A helix face, a short strand and the loops around them form the surface that this nanobody covered on its target, the UPF0102 protein CT2262 from Chlorobaculum tepidum. All structures and binding outcomes here were computed, not measured.

Target sequence: MNAPQWLGAEGEKIAARHLAAKGYRIVARNYRFHRNEIDIIAFDGEALCFIEVKTRASLGKGHPAESVTRSKQKEIARAAAGYLASLDDPWITCRFDVIAVLALSIDERSIRKYEIEHIKAAFMVGDKG

Starting nanobody, numbered sequentially along the chain: EVQLVESGGGLVQPGGSLRLSCAASGFTLGDYPMSWVRQAPGKGLEWIGRILLFGITNYNPSLQSLVTISRDNSKNTLYLQMNSLRAEDTATYYCARQDWGLNPPIYWGQGTTVTVSS

Computed backbone of the complex, before any changes:
């Protein structure tokens, strides 16, 4: 974890509230399959979304959401495959999302102000490389 | 162009075994969820099972003891091993590629027919 552990946990709480406010149905948080983890798993209607939350502290400037590395994409894909193998429905629509949380101000161990960007379908597993 | 070509079907006696192949071209097979599906004469589609990334598999519970799905990435080929075949396993067998964001699969093979008859 590149940021303090509490910062990431706060960012995940913010992302979860954002998703719930948008009508997503969260079915898992911090899902683990072997040593791989998915921060949030949620339905966007019929689509099962595997969501990576990236939280960064800002020094007064906003930054665009960072791309998920190929290595991290494979880690998320492996955990997603584990989750999918536990389901009975073979024809479930899946999507890989990124939620970027940029903490603009912090008070002790709380994010007071933030920017949030939800990048739907941020990457495709197995596509071009 | 994405293409899937099944082979290995034919006539087999009850109790026999058969291995079907699905040759993939236009994409790397190991990068996608891949399914086997069958259709008996006059019946609907029946999902057999799926191999996911990293070799993780899941199967239709009613068929789990009779089938094994595998792949050979060096040959870009998917396999379905079937054992203890019975007359009700007579069907056309298809392989299908699932994109992670799509359901149902868009890419299907032409199918290979298996007939189980004494």
């Amino acid at each position: 974890m590149n940021a303090p552990q509490w910062l990431g946990a706060e960012g995940e709480k913010i992302a979860a509230r954002h998703l719930a406010a948008k009508g997503y149905r969260i079915v898992a948080r911090n899902y683990r399959f072997h040593r791989n983890e998915i921060d949030i798993i949620a339905f966007d209607g019929e689509a099962l979304c595997f969501i990576e939350v990236k939280t960064r502290a800002s020094l007064g400037k906003g930054h665009p959401a960072e791309s998920v590395t190929r290595s991290k994409q494979k880690e998320i894909a492996r955990a997603a495959a584990g989750y999918l193998a536990s389901l009975d429905d073979p024809w479930i629509t899946c999507r890989f999302d990124v939620i970027a949380v940029l903490a603009l101000s912090i008070d002790e161990r709380s994010i007071r102000k933030y920017e949030i960007e939800h990048i739907k379908a941020a990457f495709m597993v197995g596509d071009k490389g | 162009e994405v293409q899937l070509v099944e082979s290995g079907g034919g006539l087999v006696q009850p109790g026999g075994s058969l291995r079907l192949s699905c040759a993939a071209s236009g994409f790397t097979l190991g990068d996608y969820p891949m399914s086997w599906v069958r259709q008996a004469p006059g019946k609907g589609l029946e999902w057999i099972g799926r191999i996911l990334l990293f070799g993780i598999t899941n199967y239709n519970p009613s068929l789990q003891s009779l089938v094994t799905i595998s792949r050979d990435n060096s040959k870009n080929t998917l396999y379905l091993q079937m054992n203890s075949l019975r007359a009700e396993d007579t069907a056309t067998y298809y392989c299908a590629r699932q994109d992670w964001g799509l359901n149902p699969p868009i890419y299907w093979g032409q199918g290979t027919t298996v007939t189980v008859s004494s």

At the outset, the binder's CDR2 lay against the target helix around A81, while its framework and CDR3 gathered around target P90 and W91.

The first candidate was L53P/W100F. L53, in CDR2, grazed target A77, A81 and V125. W100, in CDR3, rested against target A81, L84, F96 and V125 and shared a backbone hydrogen bond with C94. Predicted binding was weaker than in the starting design, which remained the working design. No reliable pose emerged, so contacts could not show which change was responsible.

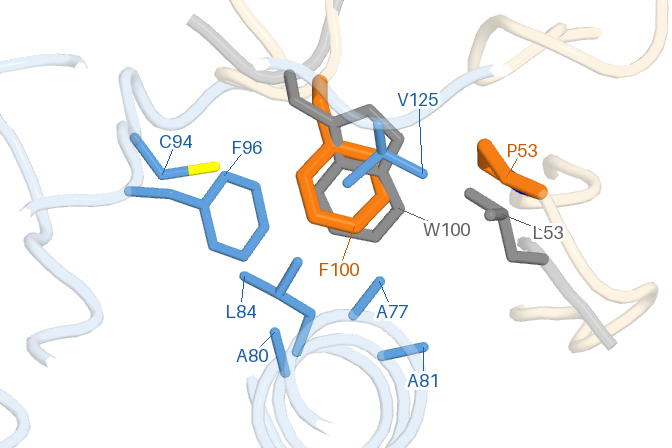
L53P/W100F near target A77, A81, L84 and F96, with old side chains gray, new ones orange and target residues blue. Dashes in these pictures mark polar contacts in a single prediction; the description keeps to bonds found in a majority of the models.

Y32I/S35M altered CDR1, where Y32 hydrogen-bonded to the backbone of target G126 and S35 touched target W91. For modelled binding, the pair was about neutral, and it was not kept. I32 met target D127 and M35 stayed on W91, while binder R50 moved its hydrogen bond from the backbone of target P90 to that of L84. Gains and losses may have cancelled.

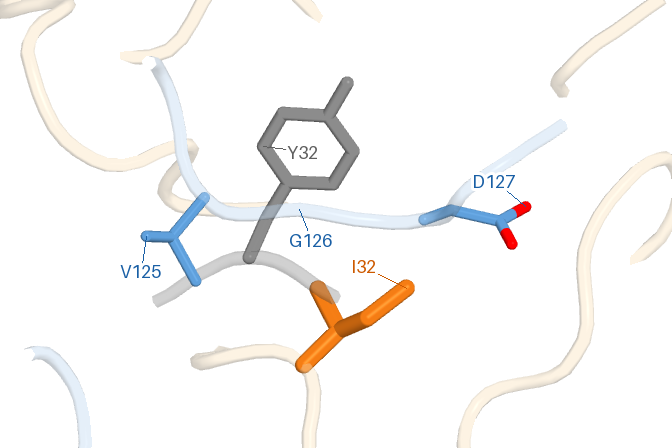
Y32I beside target V125, G126 and D127.

G101L/P105M replaced two CDR3 residues, a glycine that brushed target T93 and C94 and a proline lying against target W91. The predicted effect on binding was strongly unfavorable, and the binder could not be placed with confidence. Glycine allows unusual backbone angles and proline restricts them, so replacing both may have reshaped the loop.

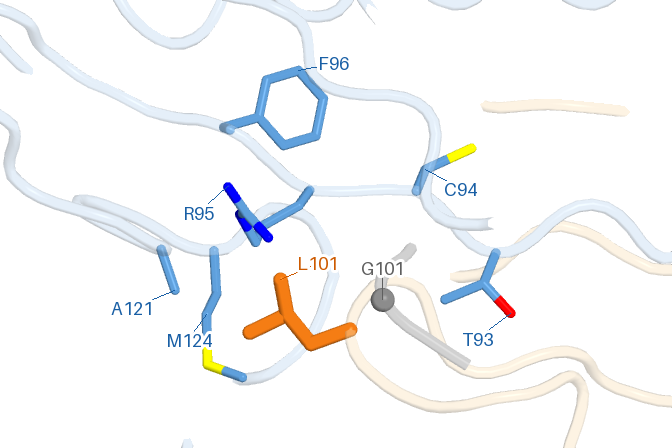
G101L near target T93, C94, R95 and F96.

W100F/P105K changed the tryptophan seated against target L84 and F96 along with the proline on target W91. Following these changes, the binder was predicted to bind more strongly, and this became the working design. F100 nestled against target L84, C94 and F96, while K105 made no lasting contact. Binder Q98 traded its hydrogen bond to the backbone of target P90 for bonds to those of W91 and I92, and binder R50 gained one to the backbone of target L84. A smaller ring and a freer loop may have let CDR3 settle differently, though neither change was tested alone.

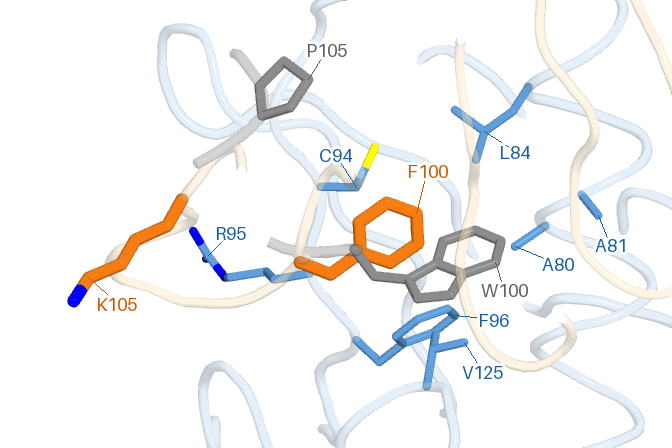
W100F/P105K with target L84, C94, R95 and F96.

In P33Q/L102I, the CDR1 proline had no consistent partner, while L102 in CDR3 touched target R95 and A121. The modelled interaction benefited, and both changes were carried forward. Q33 only skimmed target L84, and I102 kept A121 but lost R95. These contacts do not explain the gain.

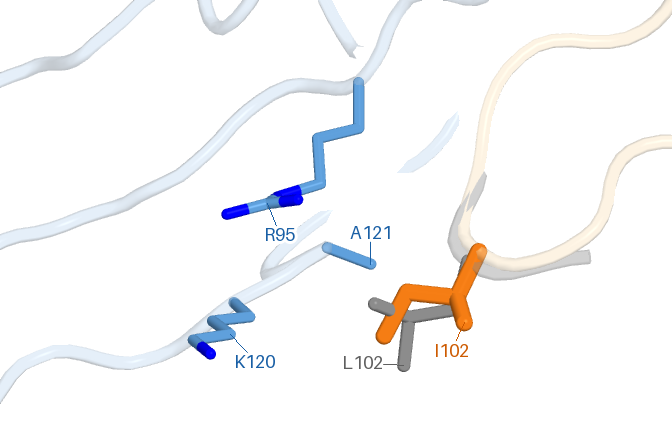
L102I beside target R95, K120 and A121.

D31G/I106P removed a CDR1 side chain that leaned on target G126 and a CDR3 side chain that met target W91. Computed binding was far weaker than in the working design, with no dependable pose. Lost packing or altered backbone flexibility could have been responsible.

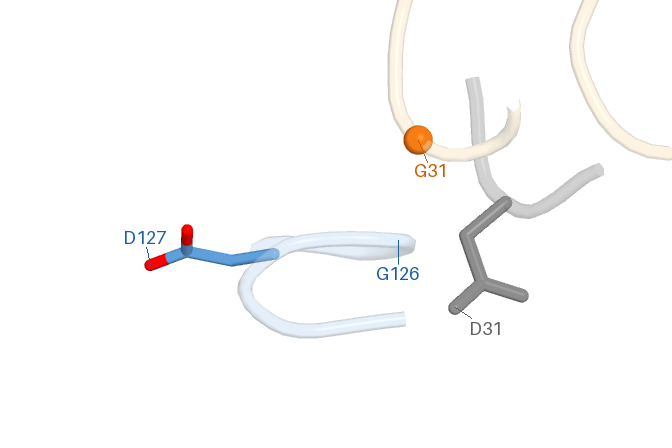
D31G next to target G126 and D127.

D31Y/I102P changed the same aspartate on target G126, plus the isoleucine on target A121. As far as predicted binding went, this was detrimental. The binder shifted, bringing Y31 against target M124 and V125, and P102 against target D44 with a backbone hydrogen bond to E46. The new contacts apparently did not make up for those lost, including binder W47 on target W91 and binder L52 on target A85.

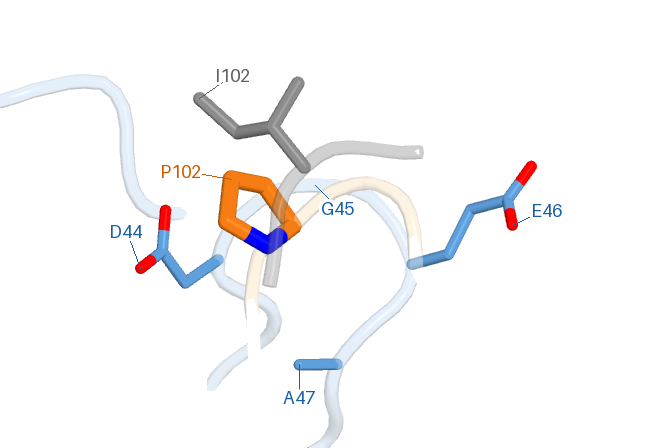
I102P near target D44 and E46, with the old binder laid onto the new pose.

T28Q/F54W involved a CDR1 threonine just within reach of target D127 and a CDR2 phenylalanine lying on target A77 and R78. The expected effect on binding was heavily unfavorable. The larger ring may have fitted poorly against the helix, but there was no trustworthy structure to confirm that or to clear T28Q.

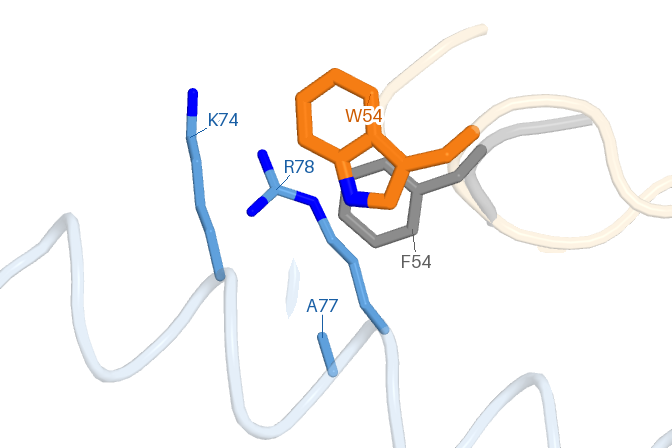
F54W alongside target K74, A77 and R78.

S35F/F54Q enlarged a serine at the edge of target W91 and put a polar side chain in place of the ring on target A77 and R78. Afterwards, the binder was predicted to bind much more weakly, and its placement was uncertain. Crowding near W91 and lost helix packing are both plausible causes.

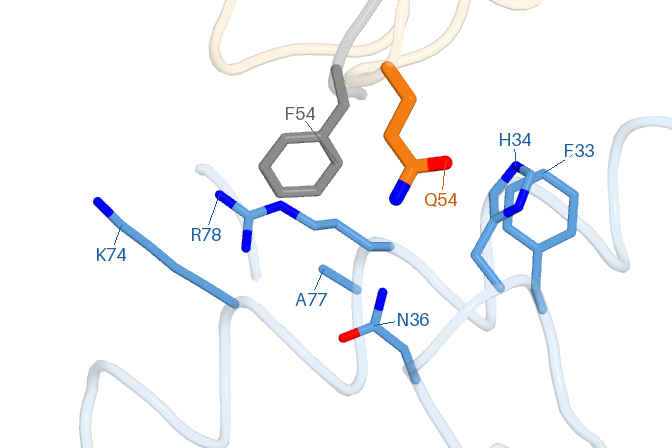
F54Q near target F33, K74, A77 and R78.

N58F/F100L swapped the CDR2 asparagine on target A85 and the CDR3 ring on target L84, C94 and F96. The computed interaction suffered badly, and no convincing complex formed. Leucine may not have filled the space of a flat aromatic ring, or F58 may have been too bulky beside the helix.

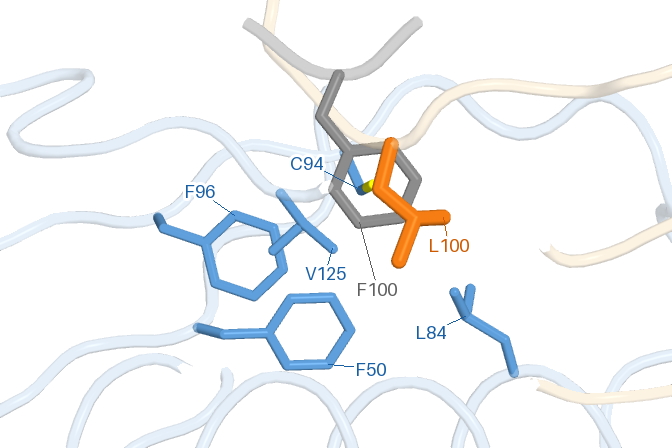
F100L among target L84, C94, F96 and V125.

D31L/Q98M made two polar positions hydrophobic. D31 touched target G126, and Q98 in CDR3 both lay against target W91 and hydrogen-bonded to its backbone. Predicted binding was far weaker than in the working design, and the pose was unresolved. Methionine cannot donate glutamine's hydrogen bond, which may account for part of the drop.

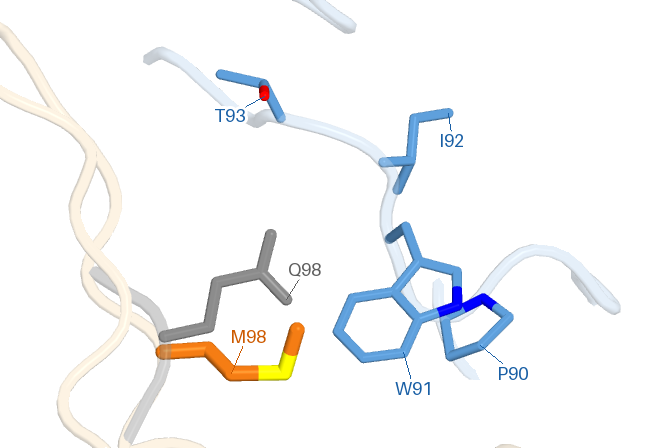
Q98M beside target P90, W91 and I92.

I102L, on its own, restored the original leucine where isoleucine touched target A121. For modelled binding this was beneficial, and it became the working design. L102 reached target R95 and K120 as well as A121, probably because leucine branches farther from the backbone and can lie along the nonpolar stems of those long side chains. This also suggests that the earlier gain from P33Q/L102I came from P33Q.

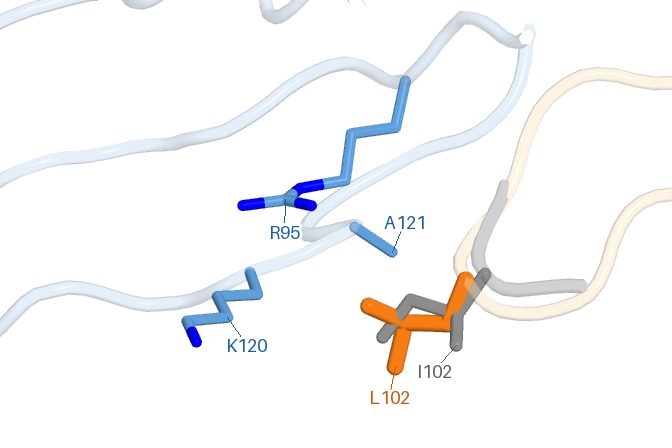
I102L with target R95, K120 and A121.

L53P/L102I replaced two leucines, one now resting on target V125 and the other on target R95, K120 and A121. The computed effect on binding was sharply unfavorable, leaving no reliable pose. Isoleucine at 102 had been a smaller handicap by itself, so the proline probably added to the damage, perhaps by distorting CDR2.

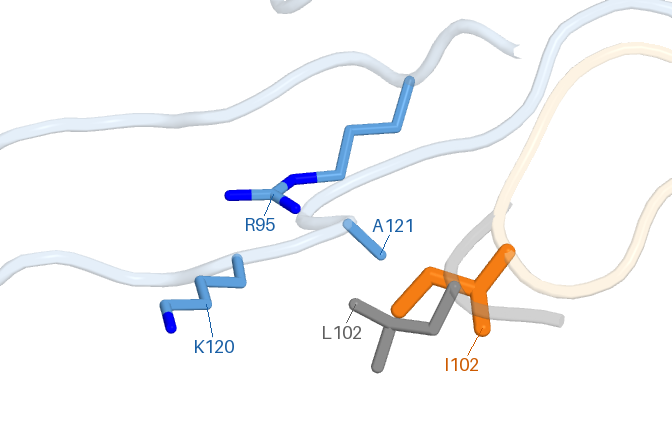
L102I near target R95, K120 and A121.

L29S/Q98L changed a CDR1 leucine with no regular target contact and the glutamine bonded to the backbone of target W91. With these changes, the binder was expected to bind more weakly. L98 still touched W91 but lacked the hydrogen bond, and binder N58 left target A85. New hydrogen bonds from binder T28 and D31 to target D127 apparently did not compensate.

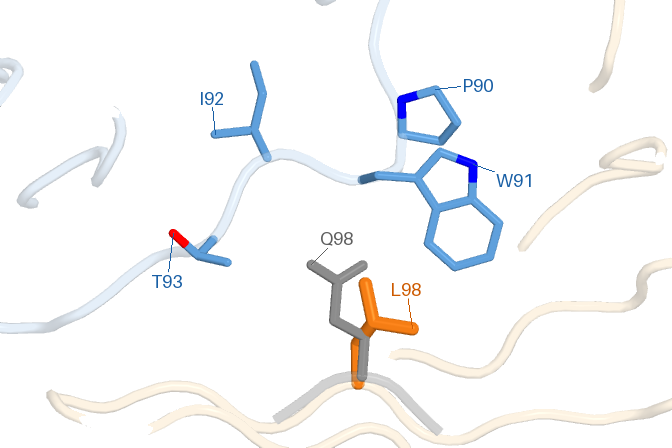
Q98L beside target P90, W91, I92 and T93.

In Q33I/L52R, the glutamine lightly touched target L84 and P90, while the CDR2 leucine covered target A81, L84 and A85. The predicted interaction suffered severely, with no well-defined arrangement of the two proteins. A charged arginine would probably sit poorly on that nonpolar patch, although Q33I may have contributed.

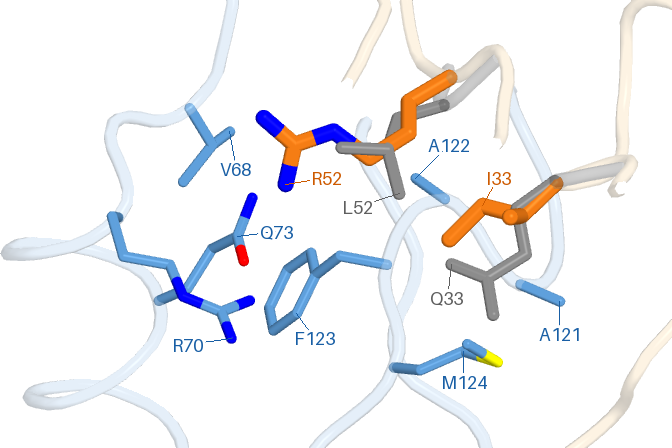
Q33I/L52R near target R70, Q73, F123 and M124, with the old binder laid onto the new pose.

Q98L was then tried alone, again replacing the amide bonded to the backbone of target W91. Modelled binding was weaker than in the working design. As before, L98 kept the packing without the hydrogen bond and binder N58 lost target A85, while this time binder Y32 gained target D127. The repeat suggests that hydrophobic contact is not enough at position 98.

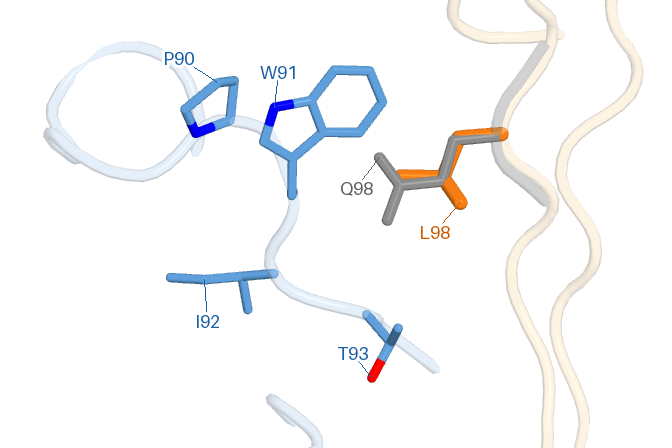
Q98L with target P90, W91 and I92.

The best design overall was the one left by I102L. It differed from the start by P33Q/W100F/P105K and was predicted to bind far better, with moderate confidence in the modelled interface.

Final sequence: EVQLVESGGGLVQPGGSLRLSCAASGFTLGDYQMSWVRQAPGKGLEWIGRILLFGITNYNPSLQSLVTISRDNSKNTLYLQMNSLRAEDTATYYCARQDFGLNPKIYWGQGTTVTVSS

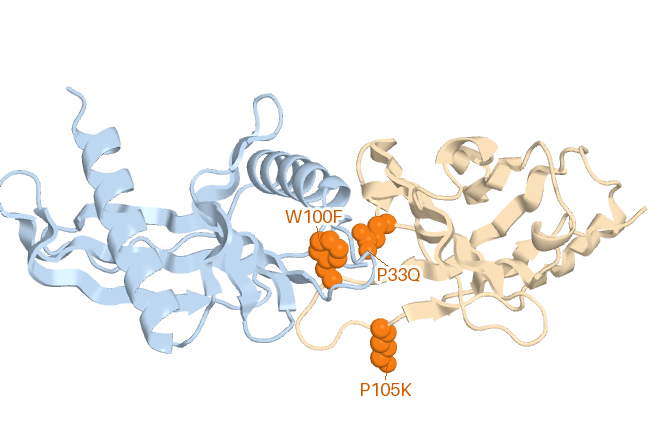
The whole final complex, with the target pale blue, the binder pale orange and the P33Q/W100F/P105K side chains as orange spheres.

The predictions favor a binder that covers this target's nonpolar patches while hydrogen-bonding to its exposed backbone. Target W91 was surrounded by binder V37, W47, I106 and W108, with the amide of Q98 bonding to its backbone. Binder R50 bonded to the backbones of target L84 and P90, and hydrophobic L52, F54 and I56 covered the helix. In CDR3, the favored arrangement was phenylalanine at 100 against target L84, C94 and F96, paired with lysine at 105, plus leucine rather than isoleucine at 102. Binder G101 made a backbone hydrogen bond with target C94. Glutamine at binder position 33 also seemed to help, for reasons the contacts leave unclear.

The clearest thing to avoid is a side chain at 98 that gives up the hydrogen bond. The predictions also argue against proline at binder positions 53, 102 or 106, arginine at 52, leucine at 100, and the replacements tried for D31, F54 and G101, though each of those warnings rests on paired changes.